# Mutating a nanobody against a bacterial amidase

The target was N-acetylmuramoyl-L-alanine amidase from Enterobacteriaceae, possibly a single domain of it: MNAHWSSKKSNFFRKNIKLLTKYLFFESQGIPDKVDIVSRLKTYGYSISGVETDDGYKALVRAFQLHFRQKNYDGIMDAETAAILYALLEKYFPGK

The starting binder was a nanobody (VHH): QVQLQESGGGLVQAGGSLRLSCAASGGTSSIEAMAWFRQAPGKAREFAAGIDLDFDKTDYEDSVKGRFTISRDNAKNTMYLQMNSLKPEDTAVYYCAAATISTSEGGEYLGISKYWGKGTQVTVSS

Predicted structure:
């Protein structure tokens, strides 16, 4: 995957006011419930099989982070990870 | 590291106007977006207005659209919130916030850093 994929990531992350405001909101108020987060990951296209266990949920979160937060893919849903997820959904899956 | 200082809050009658300022200092060239949040008594802190510092693109929470205007002065590293037609429900502590999104030259996401001011009280009496 060449410069084209790199440009798509660059465009989403650069100067994204929605990403920044969601991050600040989740830092101050807490992230959505696990049920909501799993629903959002399913909407984005991830398989949610196995999320009933802590290990399965951690693996799902890590898979998302490996795509969108490669600096730290610890499998822990934090405010940064949630903000990226919800901003992606707002941009690419509006209304869902 | 970035420090944010709000000013311009106070007591105002319904229908009146206030202009909030947020002065940024320290490391300000790395700031890419700024926003105002507000927290009314007994409520969660909510987004009010935000601005992209490169394109001056703005975003507003629906309840303030048409009444509030966010702007900035690049020379002073200061963001403003002009609040017109104020209502009692606008009563809140208003917080200035800033964040940076770091990317590599190839566009790889590297992280977010966040900064909050101490807040300034706005009270709108009926």
């Amino acid at each position: 995957m060449n410069a084209h994929w790199s440009s798509k990531k660059s465009n989403f992350f650069r100067k994204n006011i929605k990403l920044l405001t969601k991050y600040l909101f989740f830092e101050s108020q807490g992230i959505p419930d696990k049920v909501d987060i799993v629903s959002r990951l399913k909407t984005y296209g991830y398989s949610i099989s196995g999320v009933e266990t802590d290990d399965g949920y951690k693996a799902l979160v890590r898979a998302f982070q490996l795509h969108f937060r490669q600096k730290n893919y610890d499998g822990i849903m934090d405010a940064e990870t949630a903000a990226i997820l919800y901003a992606l959904l707002e941009k690419y899956f509006p209304g869902k | 590291q970035v420090q944010l200082q709000e000013s311009g809050g106070g007591l105002v009658q319904a229908g009146g106007s206030l202009r909030l300022s947020c002065a940024a200092s320290g490391g300000t060239s790395s700031i890419e977006a700024m926003a105002w949040f507000r927290q009314a008594p007994g409520k969660a802190r909510e987004f009010a207005a935000g601005i992209d510092l490169d394109f001056d693109k703005t975003d507003y929470e629906d309840s303030v659209k048409g009444r509030f205007t966010i702007s900035r002065d690049n020379a002073k590293n200061t963001m403003y919130l002009q609040m017109n037609s104020l209502k009692p429900e606008d009563t809140a502590v208003y917080y200035c916030a800033a964040a940076t999104i770091s990317t590599s030259e190839g566009g790889e996401y590297l992280g977010i850093s966040k900064y909050w001011g101490k807040g300034t009280q706005v009270t709108v009496s009926s």

Residues are numbered sequentially along each chain, not by an antibody scheme. All structures and binding effects here were computed rather than measured, and may be mistaken.

The site was mostly helical. Target F13, L19, L20, Y23, L24 and F25 offered a hydrophobic surface, flanked by the charged K15, K18, E27 and E80. The nanobody covered it with its three CDR loops and framework residues F37, F47 and W116. Each candidate was made from, and compared with, the best design so far, called the reference.

## 1. I51P + D59S + I101F + I112E

Predicted affinity was lower, and no reliable pose emerged. In the reference, CDR2 I51 grazed target I17 and D59 formed a salt bridge with target K18. In CDR3, I101 and I112 shared target L19, reaching target F13 and Y23 respectively. Losing the bridge or placing a charge on this greasy surface could each have hurt.

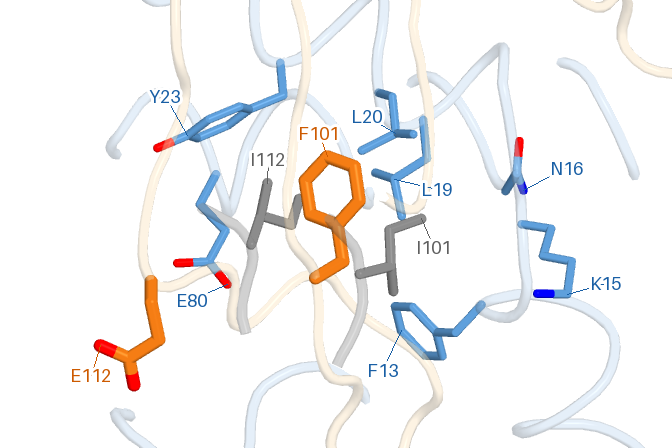
I101F + I112E laid onto the reference pose near target F13, L19, L20 and Y23, with old side chains gray, new ones orange and target residues blue. In every panel, a dashed line is a polar contact in that particular model; the description keeps to bonds found in a majority of the models.

## 2. A35T + D54Y + D59W + K114Y

This candidate ranked lower. Binder A35 had only brushed target T21, but binder D54, D59 and K114 had formed salt bridges with target K15, K18 and E27. The new aromatics could not replace that charge pairing, a plausible cost, although the modelled complex was too uncertain to show it.

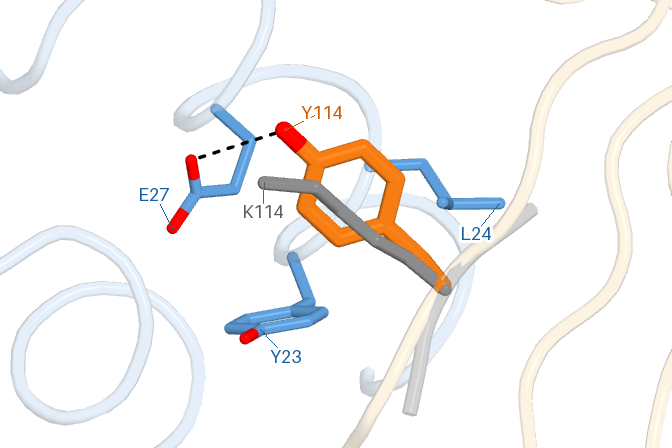
K114Y with target Y23, L24 and E27.

## 3. I112L

Predicted binding was essentially unchanged. CDR3 I112 had rested on target L19 and Y23, and leucine preserved its size and hydrophobicity while moving the branch point. Its placement could not be established, and the starting design remained the reference.

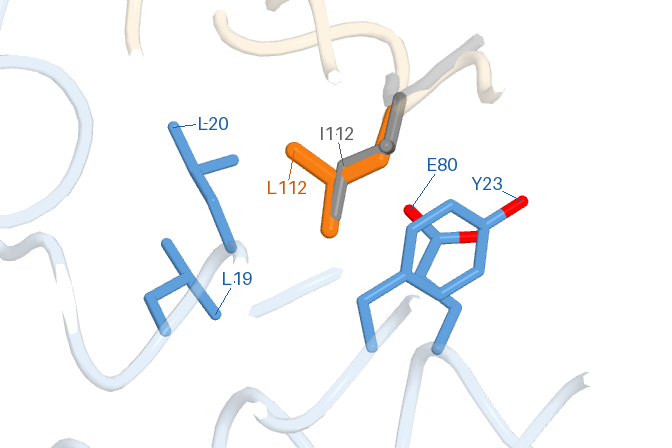
I112L with target L19, L20, Y23 and E80.

## 4. K57P

The mutation was predicted to be tolerated, without displacing the reference. CDR2 K57 had scarcely reached target I17, and proline made no consistent contact. Binder E32 and D54 stopped packing against target K15, and binder A44 left target Q29, suggesting that these contacts contributed little.

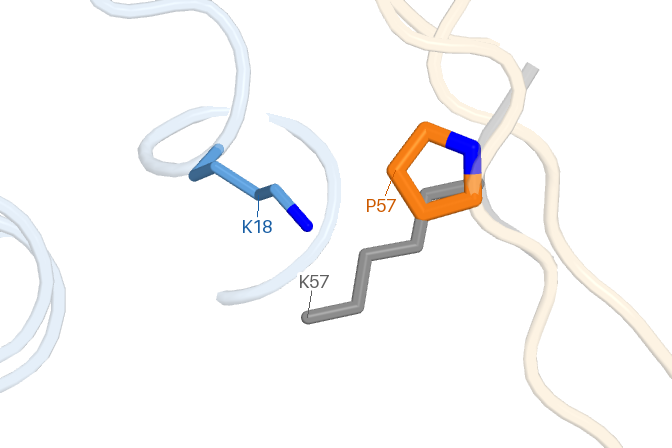
K57P near target K18, with the old binder laid onto the new pose.

## 5. I101R + Y109D + I112S + K114E

The predicted effect was negative, with no dependable pose. Three CDR3 side chains that had covered target F13, L19 or Y23 became charged or polar, and binder Y109 gave up the hydroxyl that had hydrogen-bonded to target E80. Binder K114E also put an acid where lysine had paired with target E27. Lost hydrophobic burial and charge repulsion were both plausible causes.

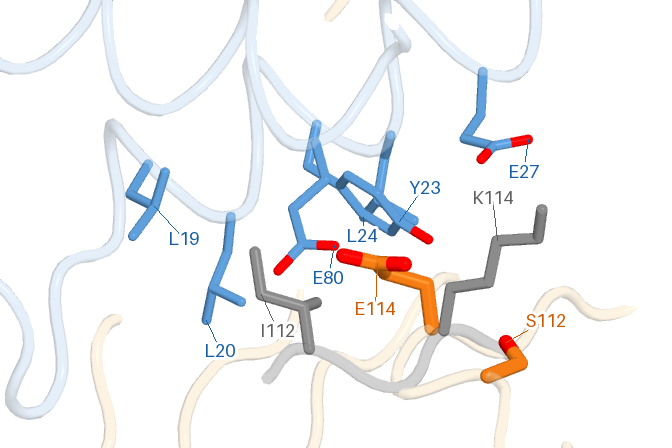
K114E + I112S laid onto the reference pose near target L19, Y23, E27 and E80.

## 6. D54T + G107P + L110V + K114I

Predicted binding was reduced. Binder D54 and K114 surrendered the charges that had paired with target K15 and E27. CDR3 G107 had lain lightly against target S6, K9 and S10, and L110 against target K71. Proline might also have restricted the loop, but without a trustworthy pose the causes could not be separated.

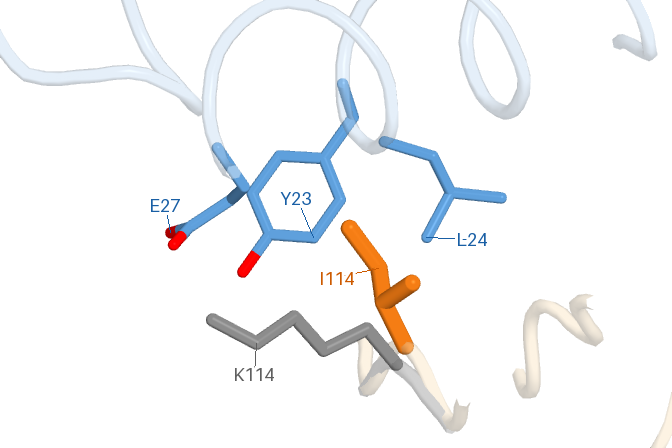
K114I laid onto the reference pose beside target Y23, L24 and E27.

## 7. A33V + D52M + E108F + K114S

Predicted affinity was much higher, and this candidate became the reference. In CDR2, D52 had hardly touched target K15 and I17, whereas methionine packed against both and against target L20. Its flexible, nonpolar chain probably suited this surface better than a carboxylate. CDR1 V33 kept alanine's contact with target L20. CDR3 F108 found no stable partner, where glutamate had skimmed target Q70.

Binder S114 still touched target Y23 and E27, but lost lysine's salt bridge and its contact with target L24. Binder A97 and A99 now packed on that leucine, and the backbone of binder I112 hydrogen-bonded to target Y23. The bridge from binder D54 to target K15 also vanished. Two salt bridges were thus dispensable in this combination, though no single mutation could be credited.

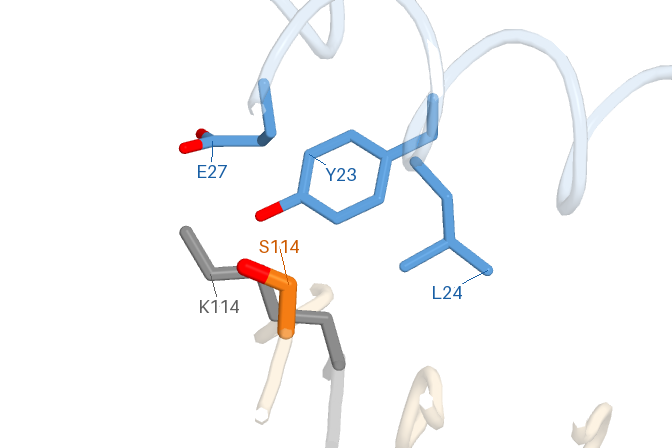
K114S with target Y23, L24 and E27.

## 8. I51M + A97D + Y109R + I112S

The set was predicted to be severely damaging, and no credible pose was found. Binder I51 had been marginal, beside target I17. In CDR3, however, A97D put a charge where alanine had met target L24, Y109R replaced a hydrogen-bond partner of target E80, and I112S shrank a side chain lying on target Y23. Polar groups probably fitted the hydrophobic face poorly.

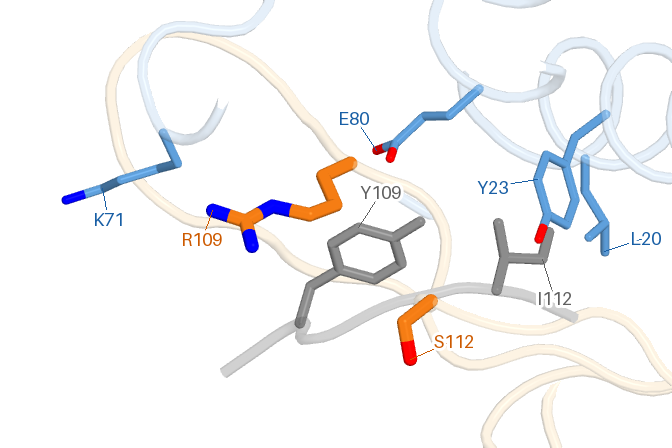
I112S + Y109R with target L20, Y23, K71 and E80.

## 9. L110G

The predicted effect was neutral, so the reference stayed. Leucine and glycine at this CDR3 position both made only glancing contact with target K71. In this pose, the side chain apparently had little to offer.

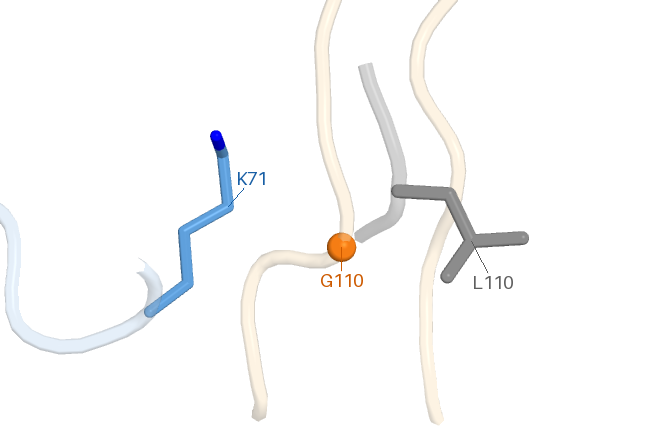
L110G beside target K71.

## 10. I112L

This time the mutation was predicted to be advantageous, and it was carried forward. Binder L112 retained isoleucine's packing on target Y23 and E80 and its backbone hydrogen bond to Y23, while also reaching target L20. Binder A99 gained packing on target Y23, and binder S114 a backbone hydrogen bond to it.

Leucine branches farther from the backbone, which may have let it fit more snugly. Since the same swap was neutral in candidate 3, its value evidently depended on the mutations from candidate 7.

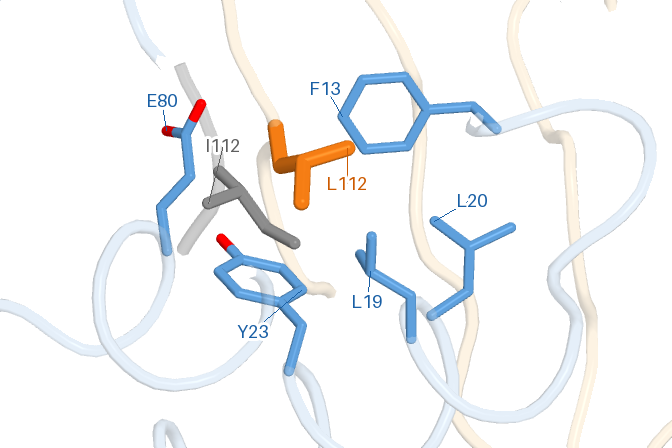
I112L with target F13, L19, L20, Y23 and E80.

## 11. E32L + T58I + A99V + G111S

Predicted binding improved, making this the new reference. CDR1 E32 had barely met target L20, but leucine packed against target F13, R14 and L20, plausibly extending the hydrophobic contact. CDR3 V99 kept alanine's partners, target Y23 and L24, with more bulk. Binder I58 remained peripheral near target I17, as did binder S111 near target K71 and E80.

CDR3 contacts also shifted. Binder F108 and Y109 gained target R69, and Y109 reached target K71 while losing its hydrogen bond to target E80. Binder L110 now lay on target K9, S10 and F13. The gain belonged to the four mutations jointly.

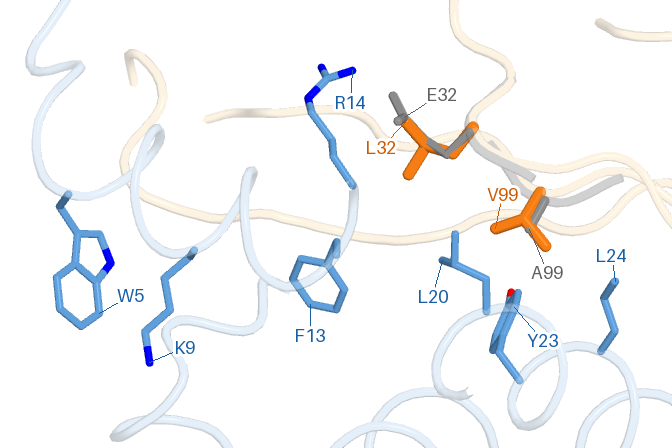
E32L + A99V with target F13, R14, L20, Y23 and L24.

## 12. L112F

The candidate ranked lower. Binder F112 kept leucine's packing on target F13, L20, Y23 and E80 and added target L19, but lost the backbone hydrogen bond to E80. Binder F108 and Y109 also left target R69, and Y109 left target Y73. The larger ring probably disturbed the neighbouring loop, outweighing its extra contact.

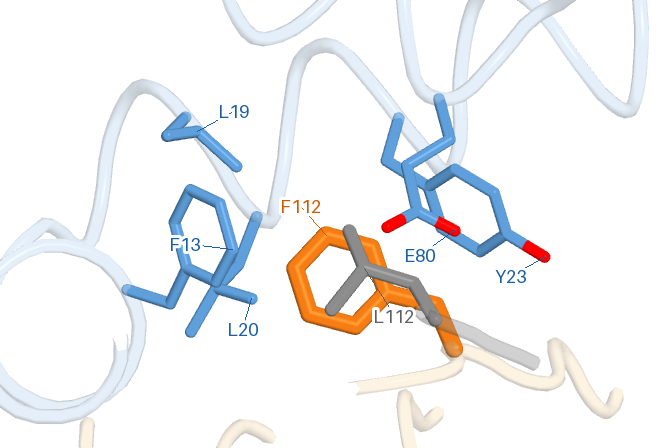
L112F with target F13, L19, L20, Y23 and E80.

## 13. I58T + V99A + L110I + S113Y

Predicted affinity was far lower, with no convincing pose. Two mutations restored earlier residues, including a smaller side chain at binder 99 against target Y23 and L24. Binder L110I reshaped a contact with target F13, while S113Y introduced a large ring where serine had just grazed target Y23. Crowding was possible, but the old contacts did not settle the cause.

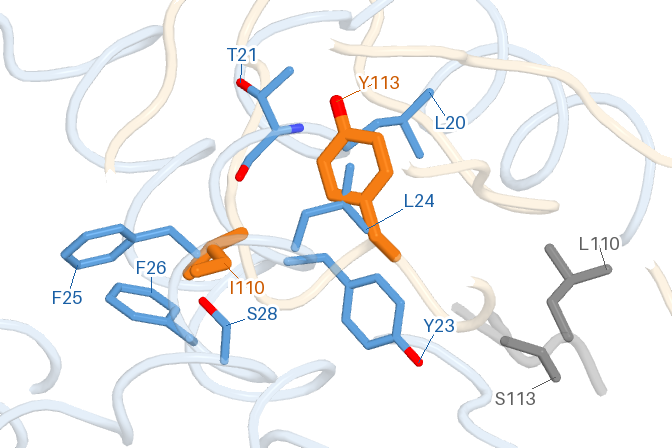
L110I + S113Y laid onto the reference pose, with target L20, Y23, L24 and F25.

## 14. M52W + G106I + G107L + L110H

The predicted effect was strongly negative. Binder M52 had packed on target R14, K15 and I17; tryptophan met target L20 and T21 instead, and binder D59 lost its salt bridge to target K18.

Neither replacement for the CDR3 glycines held a steady contact, and the backbone hydrogen bond from binder 107 to target S6 disappeared. Binder H110 still covered target K9, S10 and F13, but lacked leucine's backbone hydrogen bonds to target R69 and K71. Added bulk and lost flexibility may have unsettled both loops.

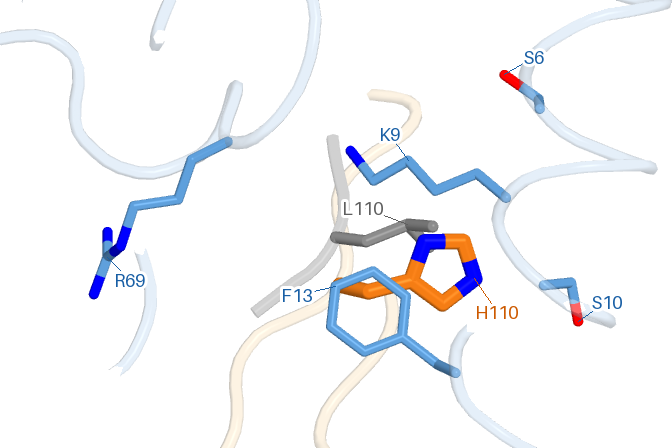
L110H with target S6, K9, S10, F13 and R69.

## 15. L110I

Predicted binding was about the same, and the reference was retained. Binder I110 lost packing on target K9 and S10 but preserved the contact with target F13 and the backbone hydrogen bonds to target R69 and K71, which presumably mattered more. This mutation alone therefore could not explain candidate 13.

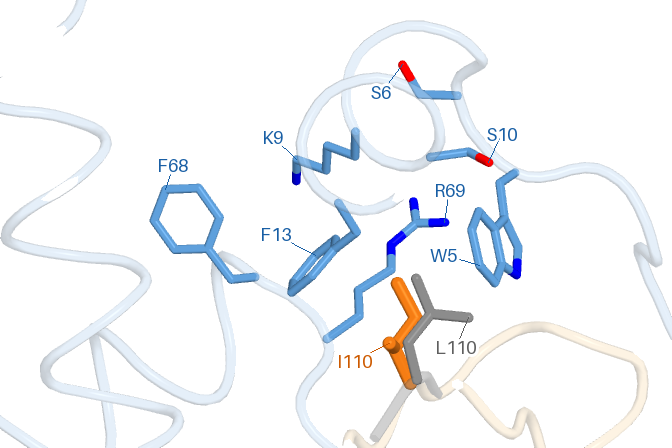
L110I with target K9, S10, F13 and R69.

## 16. F55L + K57Y + A98Q + L112A

This combination ranked far lower and could not be placed reliably. CDR2 F55 had covered target R14 and K15, K57 had packed on target I17, and CDR3 A98 had sat at the edge of target L24. Binder L112A removed most of a side chain spanning target F13, L20, Y23 and E80, a likely but unisolated contributor.

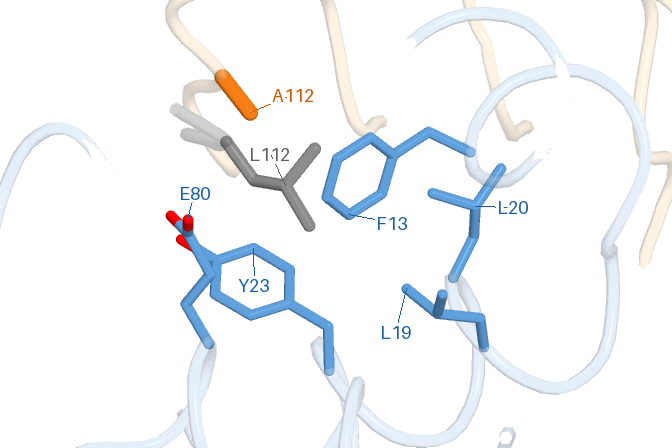
L112A laid onto the reference pose near target F13, L20, Y23 and E80.

## The final design and the target's preferences

Candidate 11 was the best overall, with a confidently modelled interface and much higher predicted affinity than the start. It carried E32L + A33V + D52M + T58I + A99V + E108F + G111S + I112L + K114S.

Final sequence: QVQLQESGGGLVQAGGSLRLSCAASGGTSSILVMAWFRQAPGKAREFAAGIMLDFDKIDYEDSVKGRFTISRDNAKNTMYLQMNSLKPEDTAVYYCAAVTISTSEGGFYLSLSSYWGKGTQVTVSS

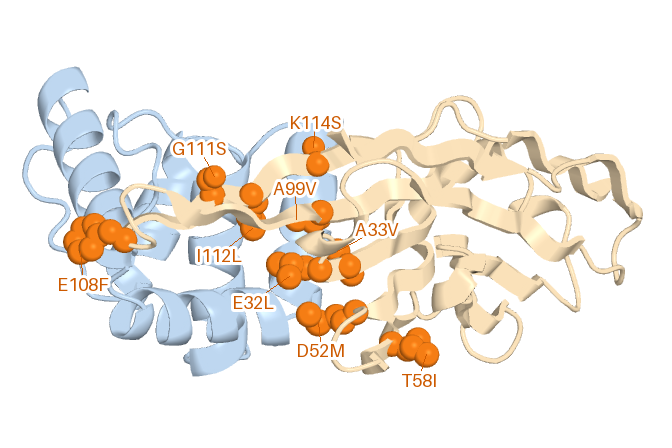
The final complex, with the target pale blue, the binder pale orange and side chains that differ from the start as orange spheres.

The predictions favored medium-sized hydrophobic side chains over target F13, I17, L20, Y23 and L24. The clearest case was leucine at binder 112, which outranked isoleucine and phenylalanine in single substitutions on the later designs. Binder L32, V33, M52 and V99 fitted the pattern, although they arrived in groups. Binder A97, I101 and the framework aromatics F37, F47 and W116 completed the nonpolar face.

Around it, the favored design paired binder D54 and D59 with target R14 and K18, and used a small polar S114 to hydrogen-bond with target E27. Binder 110 accepted leucine or isoleucine, both preserving backbone hydrogen bonds to target R69 and K71, while binder Y109 packed along that target loop.

The predictions argued against enlarging binder 112. More tentatively, because the evidence came from combined mutations, they disfavored charged or very small residues there, charges at binder 97 and 101, large rings at 52 and 113, and bulky replacements for glycines 106 and 107.